The target is the archaeal sulfur reduction protein DsrE.

Target sequence: MTKGKSLNRKKKKILYVVTSGTESPERAYAPFITATTAVAMGIDATIYFLIKGATLVKKGEAEKIKLGSFPSLKKEIDQAIAAGVKLEVCEQSCKLLGLERGGFIDAAEIVGAATLNDRLLDADAVLTF

Starting minibinder: QSEEEKEEEVDEMAEEFFEKWLPKFFKTRKEIQENGGELSPEIKEKLREFMRAAIEFHEKAEAILNN

The predicted pose of the binder on its target:
Amino acid sequence: MTKGKSLNRKKKKILYVVTSGTESPERAYAPFITATTAVAMGIDATIYFLIKGATLVKKGEAEKIKLGSFPSLKKEIDQAIAAGVKLEVCEQSCKLLGLERGGFIDAAEIVGAATLNDRLLDADAVLTF
Amino acid sequence: QSEEEKEEEVDEMAEEFFEKWLPKFFKTRKEIQENGGELSPEIKEKLREFMRAAIEFHEKAEAILNN
Repeated sequence: MTKGKSLNRKKKKILYVVTSGTESPERAYAPFITATTAVAMGIDATIYFLIKGATLVKKGEAEKIKLGSFPSLKKEIDQAIAAGVKLEVCEQSCKLLGLERGGFIDAAEIVGAATLNDRLLDADAVLTF
Repeated sequence: QSEEEKEEEVDEMAEEFFEKWLPKFFKTRKEIQENGGELSPEIKEKLREFMRAAIEFHEKAEAILNN
């Protein structure tokens, strides 16, 4: 009788805000691996890309990033998608970088700035990369 | 310290973090796949350890970038 009811417990949510892009390959792996791990543990995970971070989900870019004997960044992104991690790209970052909607992988949803505020207010934890 | 120097310091921290933790993470993920996707108590503890390390990296990086 020491713990509350687990049947009605809401899933925790983690928001991963990604601002660094293909120029920082080690940092580029972190959000996908961490979010995939969170989902494996029963936590909802969303990655929100802005500024340079949007380059990580531009078609053709993740294939170019491979650290030593580790899987490519492309493979890590595919694992995150398969696990159910949501990928959202800031619309204003697309404009700043001169990127079109069709230039991103299919799983990435382009969202407006208000979405970031909604995600920040709804998240139980926010990690920035 | 300039913003560029702070970013370089965080990139160095990222290299150290990944040299230590990525091999462990990928080995654990393979174990999960070989076990049909099921998370034994031992596998859950390995995932908790990785998540704790990632949070510690994030906290240190944030402190550098905000100083």

Every structure and binding outcome here is a prediction from a modeled interface, with nothing measured in the lab.

The D11E+L47Y+H58V substitution is predicted to reduce affinity for the target. It changes position 11 in the binder's first helix and positions 47 and 58 in its second. Neither the starting design nor this mutant can be placed reliably on DsrE, so contacts cannot explain the drop. The starting design remains the running best.

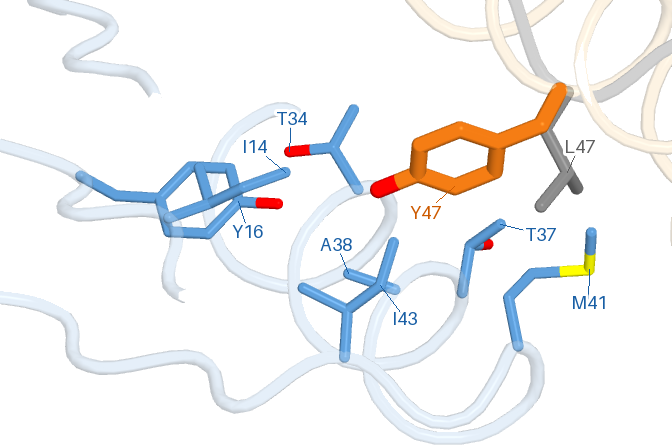
L47Y near target T34, T37 and M41, with the old binder laid onto the new pose, the old side chain gray, the new one orange and target residues blue. Each close-up shows one of several predicted models, with close polar atoms joined by dashes; the text goes by what most predictions agree on, which may be fewer bonds.

Carrying H58S, the binder is greatly improved in predicted binding. It now takes a well-defined position, with S58 resting against target L127 and hydrogen bonding to the backbone of target T128. A small hydroxyl side chain may fit beside this strand where a histidine ring cannot. H58S is carried forward as the running best.

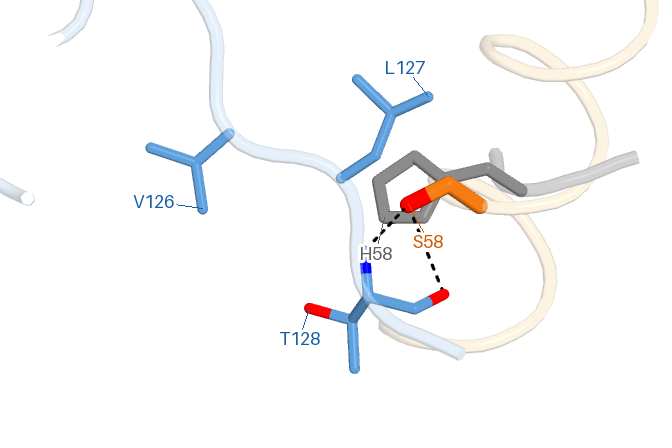
H58S beside target V126, L127 and T128.

What F18Y+E45K+F50L does to modeled binding is reduce it sharply. In the running best, F18 on the first helix touches target E26, A30 and I33, while F50 on the second covers target I33, T34 and T37. Binder E45 has no lasting partner on DsrE. The mutant has no dependable placement, perhaps because both rings around target I33 are altered, though no one swap can be blamed.

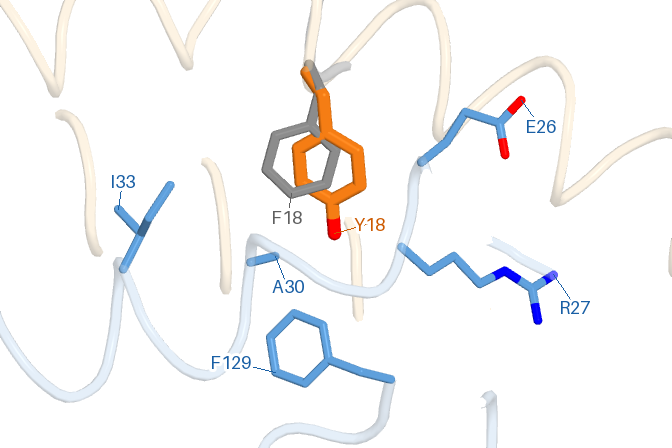
F18Y near target E26, A30 and I33.

Our model estimates that D11E diminishes binding. Binder D11 hydrogen bonds to target S24 and forms a salt bridge with target R27. Glutamate keeps both, but its longer reach brings negative charge close to target E26, a likely source of repulsion. Binder E62 also stops leaning on target T128.

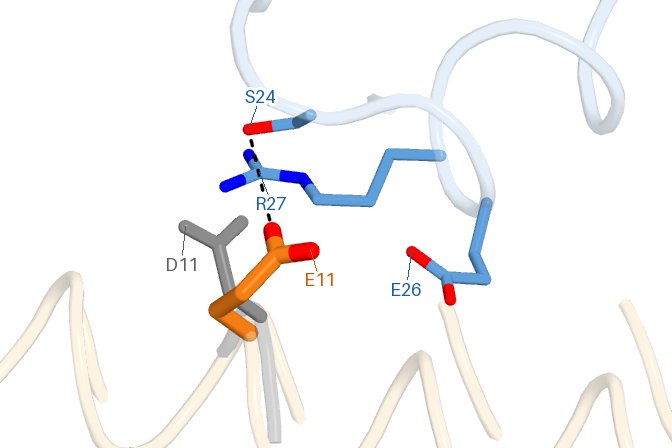
D11E among target S24, E26 and R27.

Introducing D11Q is expected to lower binding to the target. The neutral amide hydrogen bonds to target E26, but gives up aspartate's links to S24 and R27, and binder E62 loses its hold on target T128. The new hydrogen bond seems a poor trade for these losses, and D11 stays.

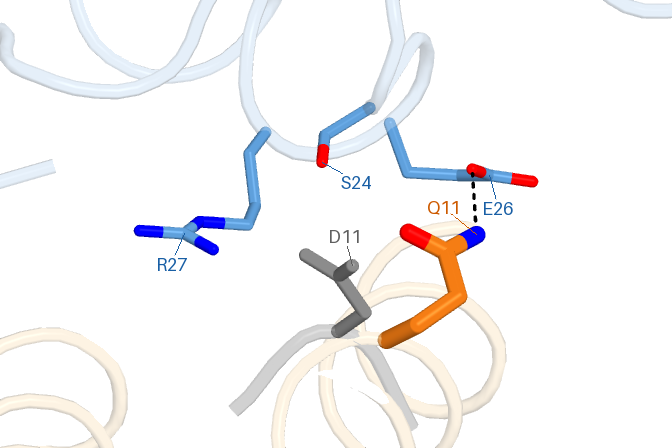
D11Q among target S24, E26 and R27.

The L39E substitution greatly reduces predicted affinity. L39 lies in a binder loop and only grazes target A40, yet with glutamate there the binder's position becomes uncertain. A charge may be unwelcome beside that nonpolar spot, but so light a contact does not explain so large a loss.

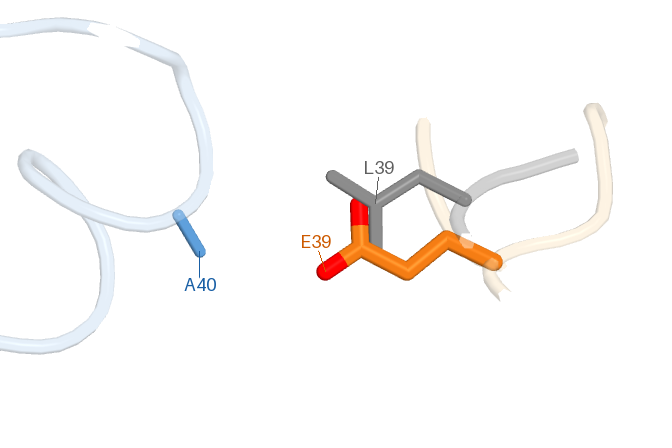
L39E next to target A40.

Carrying F26W+R29S+M51K, the binder is severely impaired in computed binding. Before the swaps, its first helix sets F26 against target F70, P71 and E76 and pairs R29 with that same glutamate, while M51 on the second helix lies against target T34 and T37. Afterward, no trustworthy arrangement emerges. A bulkier ring, a missing salt bridge and a charge in place of methionine could each contribute.

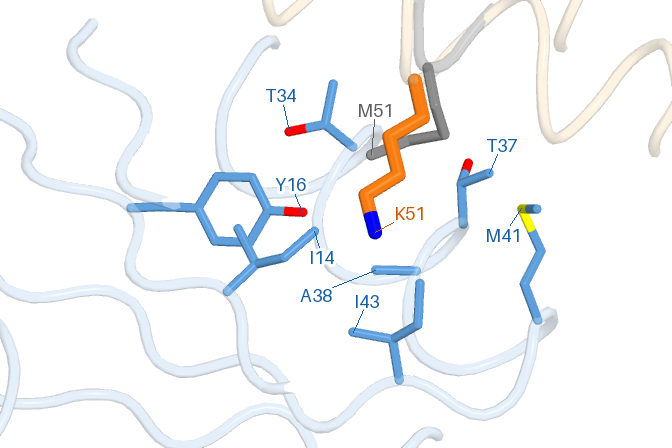
M51K near target T34, T37 and A38, with the mutant laid onto the earlier design's pose.

What D11L does to predicted binding is cut it steeply. Leucine can offer neither the hydrogen bond to target S24 nor the salt bridge to target R27, and the model no longer settles on a complex. This polar patch appears to tolerate a hydrocarbon even less than glutamate or glutamine.

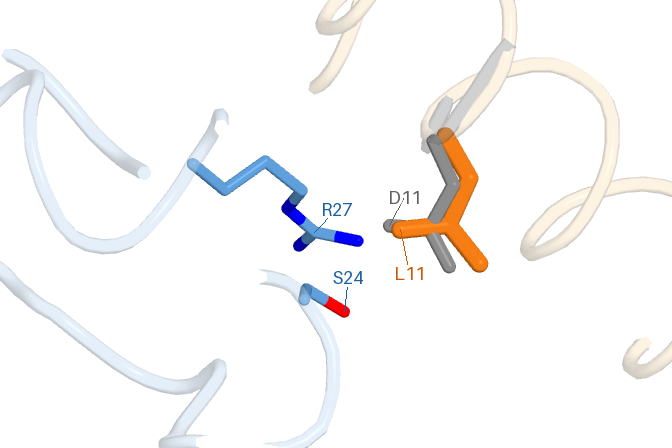
D11L near target S24 and R27, with the mutant overlaid on the earlier design's pose.

Our model estimates that D11A+R48M+M51K greatly diminishes binding. The swaps replace the aspartate that holds target S24 and R27, a second-helix arginine lying against target M41, and the methionine on target T34 and T37. The mutant cannot be positioned with confidence. Both mutants containing M51K fare badly, but neither isolates it, and losing D11 is already costly alone.

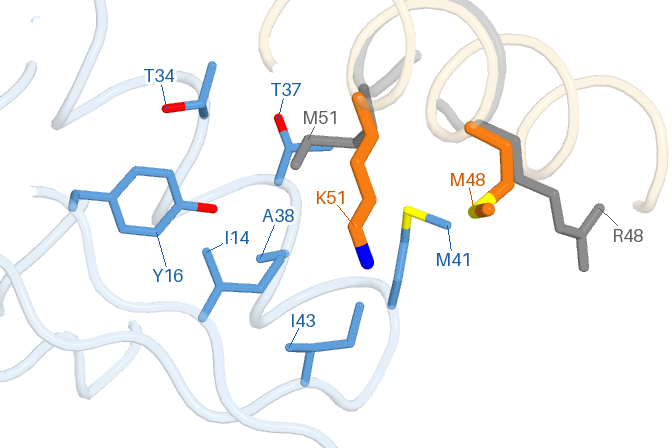
M51K and R48M near target T34, T37 and M41, with the mutant laid onto the earlier design's pose.

Introducing F50L is expected to lower binding sharply. The binder's phenylalanine spans I33, T34 and T37 on a target helix, and with leucine there is no reliable fit to inspect. Staying hydrophobic is evidently not enough. This swap could by itself account for the drop with F18Y+E45K+F50L, although that does not clear the other two.

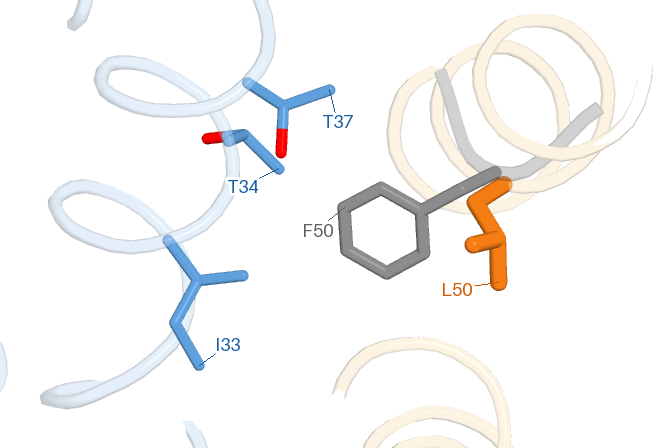
F50L facing target I33, T34 and T37.

The E7Q substitution strongly reduces modeled affinity. E7, early in the binder's first helix, forms a salt bridge with target R27. Glutamine has nearly the same shape without the charge, and it leaves the binding mode unresolved. This suggests that target R27 is best met by acids at both binder positions 7 and 11.

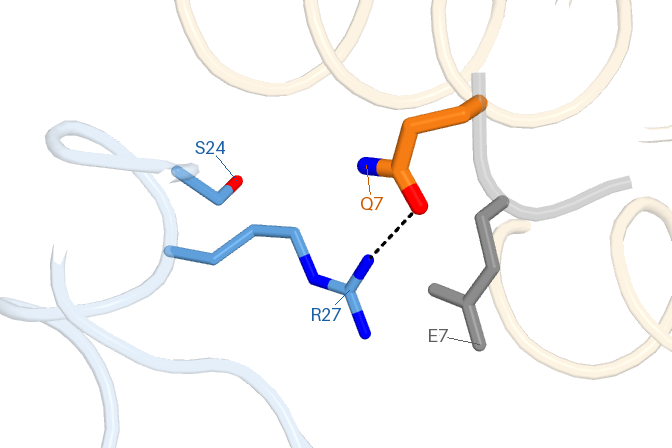
E7Q near target S24 and R27.

Carrying F50I, the binder is essentially unchanged in predicted binding. Isoleucine gives up the ring's broad coverage of target I33, T34 and T37, and only brushes T37. However, binder M51 now reaches target A38 and binder A54 meets target T34, which may compensate. The contacts do not reveal why isoleucine allows this when leucine does not. The running best keeps F50.

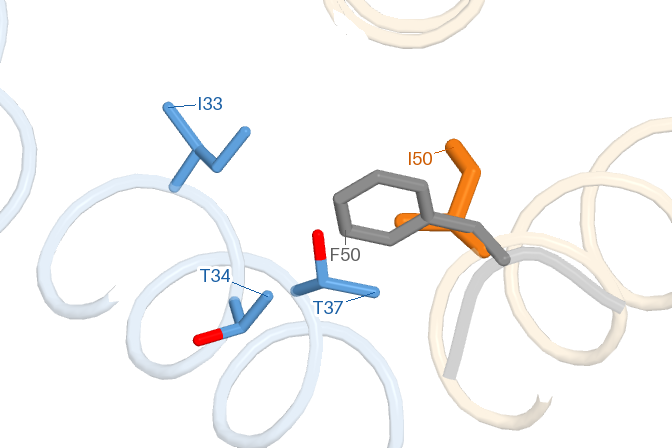
F50I facing target I33, T34 and T37.

What F26K does to computed binding is reduce it heavily. Lysine still touches target F70, but loses P71 and E76, and makes no salt bridge with that glutamate. Binder P23 also slips off target F70, and binder F50 off target T34. A new hydrogen bond from binder R29 to target Q79 does not appear to offset this, and the site seems to prefer an uncharged, largely nonpolar side chain.

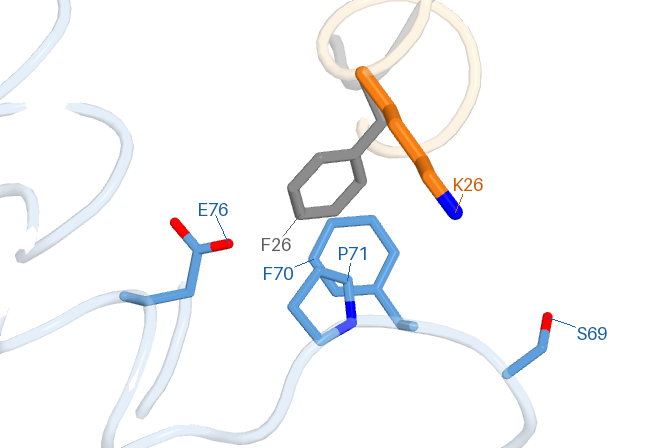
F26K beside target F70, P71 and E76.

Our model estimates that F25I+F50S+M51A diminishes binding by a wide margin. F25 on the binder's first helix touches target I33, and binder F50 and M51 together cover target I33, T34 and T37. Shrinking all three leaves no credible docking, probably because too much nonpolar surface is withdrawn from that target helix. Their separate shares are unknown.

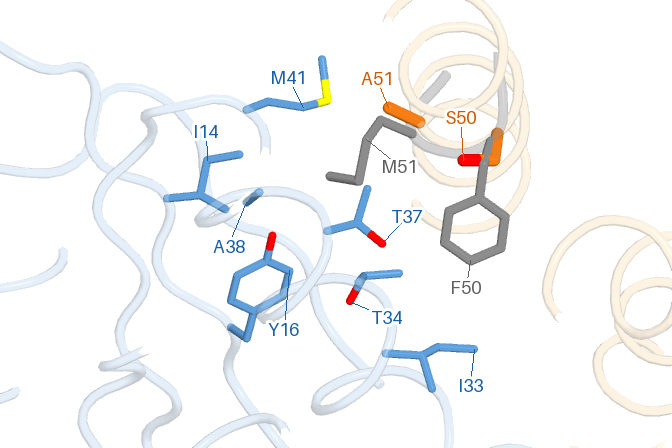
M51A and F50S near target I33, T34 and T37, with the mutant overlaid on the earlier design's pose.

Introducing L47I is predicted to lower binding drastically. Binder L47 nestles against target T37 and M41, and its isomer leaves the complex poorly defined. Isoleucine branches closer to the backbone and is somewhat less suited to a helix, so either its shape or its effect on the second helix could be responsible.

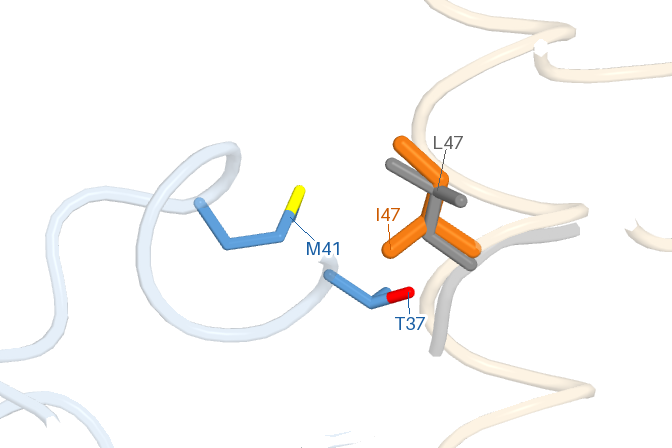
L47I next to target T37 and M41.

The F26Y substitution greatly enhances predicted affinity. The ring stays against target F70, P71 and E76, and its new hydroxyl hydrogen bonds to E76. Binder R29 gains a hydrogen bond to target Q79, while binder E62 lets go of target T128. Tyrosine plausibly suits a nonpolar patch with an acid at its edge. The running best now carries H58S+F26Y.

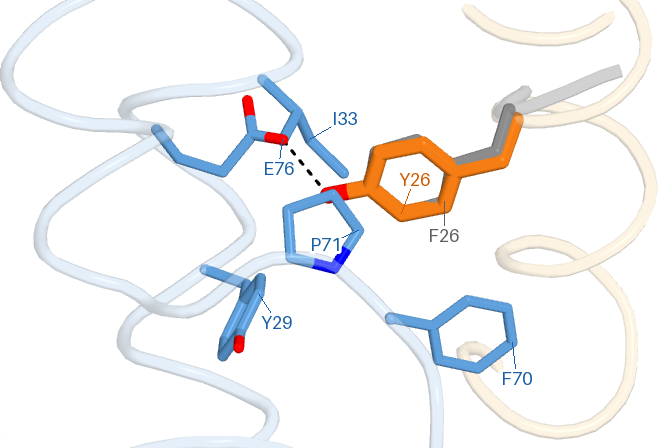
F26Y beside target F70, P71 and E76.

Carrying D11Q on this new background, the binder is strongly impaired in modeled binding. This time glutamine hydrogen bonds to both target S24 and E26, but the salt bridge to R27 is still missing. That points to aspartate's charge as something hydrogen bonds alone cannot replace.

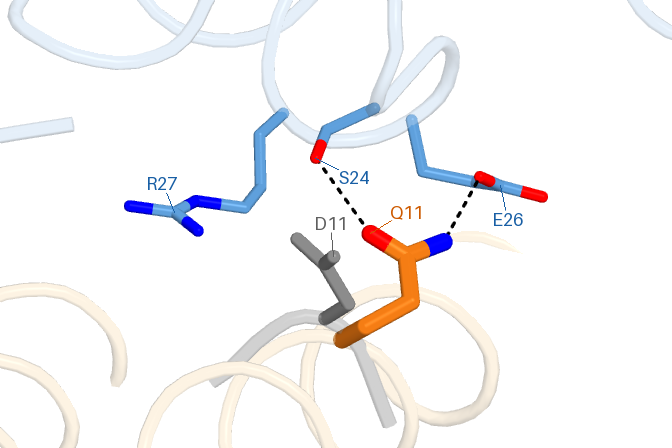
D11Q among target S24, E26 and R27.

What F18L+F25Y+I55M does to predicted binding is improve it. Binder L18 keeps contact with target E26 and trades A30 and I33 for Y29. Binder Y25 stays on target I33, and M55 in the second helix stays on target L127. Elsewhere, binder A14, F50 and A54 pick up contact with target E26, T37 and T34, respectively. The helices may be seating more snugly, but no single swap can take the credit. All three join the running best.

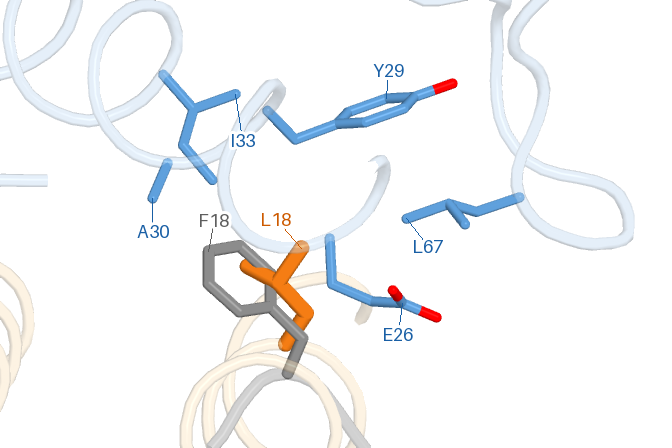
F18L near target E26, Y29, A30 and I33.

Our model estimates that Y26M leaves binding about the same. Methionine keeps target P71 but loses F70 and E76, hydrogen bond included, while binder S58 gains contact with target F129. Tyrosine's hydrogen bond therefore seems dispensable, at least in this background, and the contacts do not fully explain how methionine keeps pace. Y26 is retained.

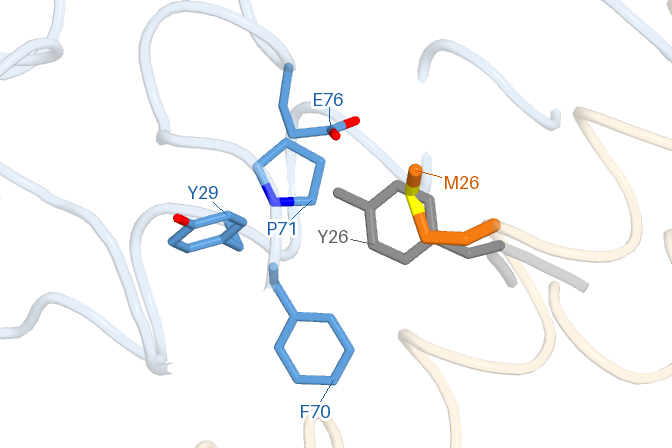
Y26M beside target F70, P71 and E76.

The overall best design carries F18L+F25Y+F26Y+I55M+H58S. It has a confidently modeled interface and is predicted to bind far better than the starting design.

Final sequence: QSEEEKEEEVDEMAEEFLEKWLPKYYKTRKEIQENGGELSPEIKEKLREFMRAAMEFSEKAEAILNN

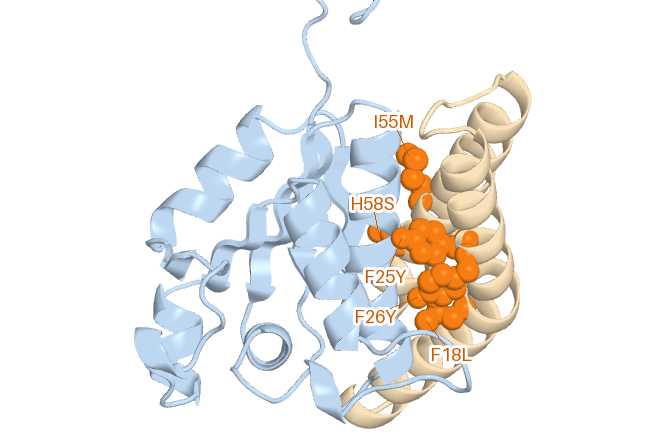
The whole final complex, with the target pale blue, the binder pale orange and the side chains that differ from the start shown as orange spheres.

Against DsrE, the predictions favor two helices that combine a largely nonpolar center with well-placed polar groups. Target R27 calls for negative charge at binder positions 7 and 11. Aspartate is preferred at 11, where it also reaches target S24 without crowding target E26. At binder position 58, a small serine that can hydrogen bond to the backbone of target T128 is strongly favored over histidine. Position 26, facing the target's F70 and P71 loop, does best with tyrosine or methionine.

Along the target helix from I33 to M41, the predictions favor hydrophobic side chains of particular shapes: leucine at binder position 47, and phenylalanine or isoleucine at 50. Binder L18, Y25, R29, M51 and M55 also line the interface, though none of those positions is tested alone. The changes to avoid are removing the charge at 7 or 11, lengthening the acid at 11, and placing lysine at 26 or glutamate at 39. Even conservative swaps need care, since L47I and F50L each bring a large predicted loss.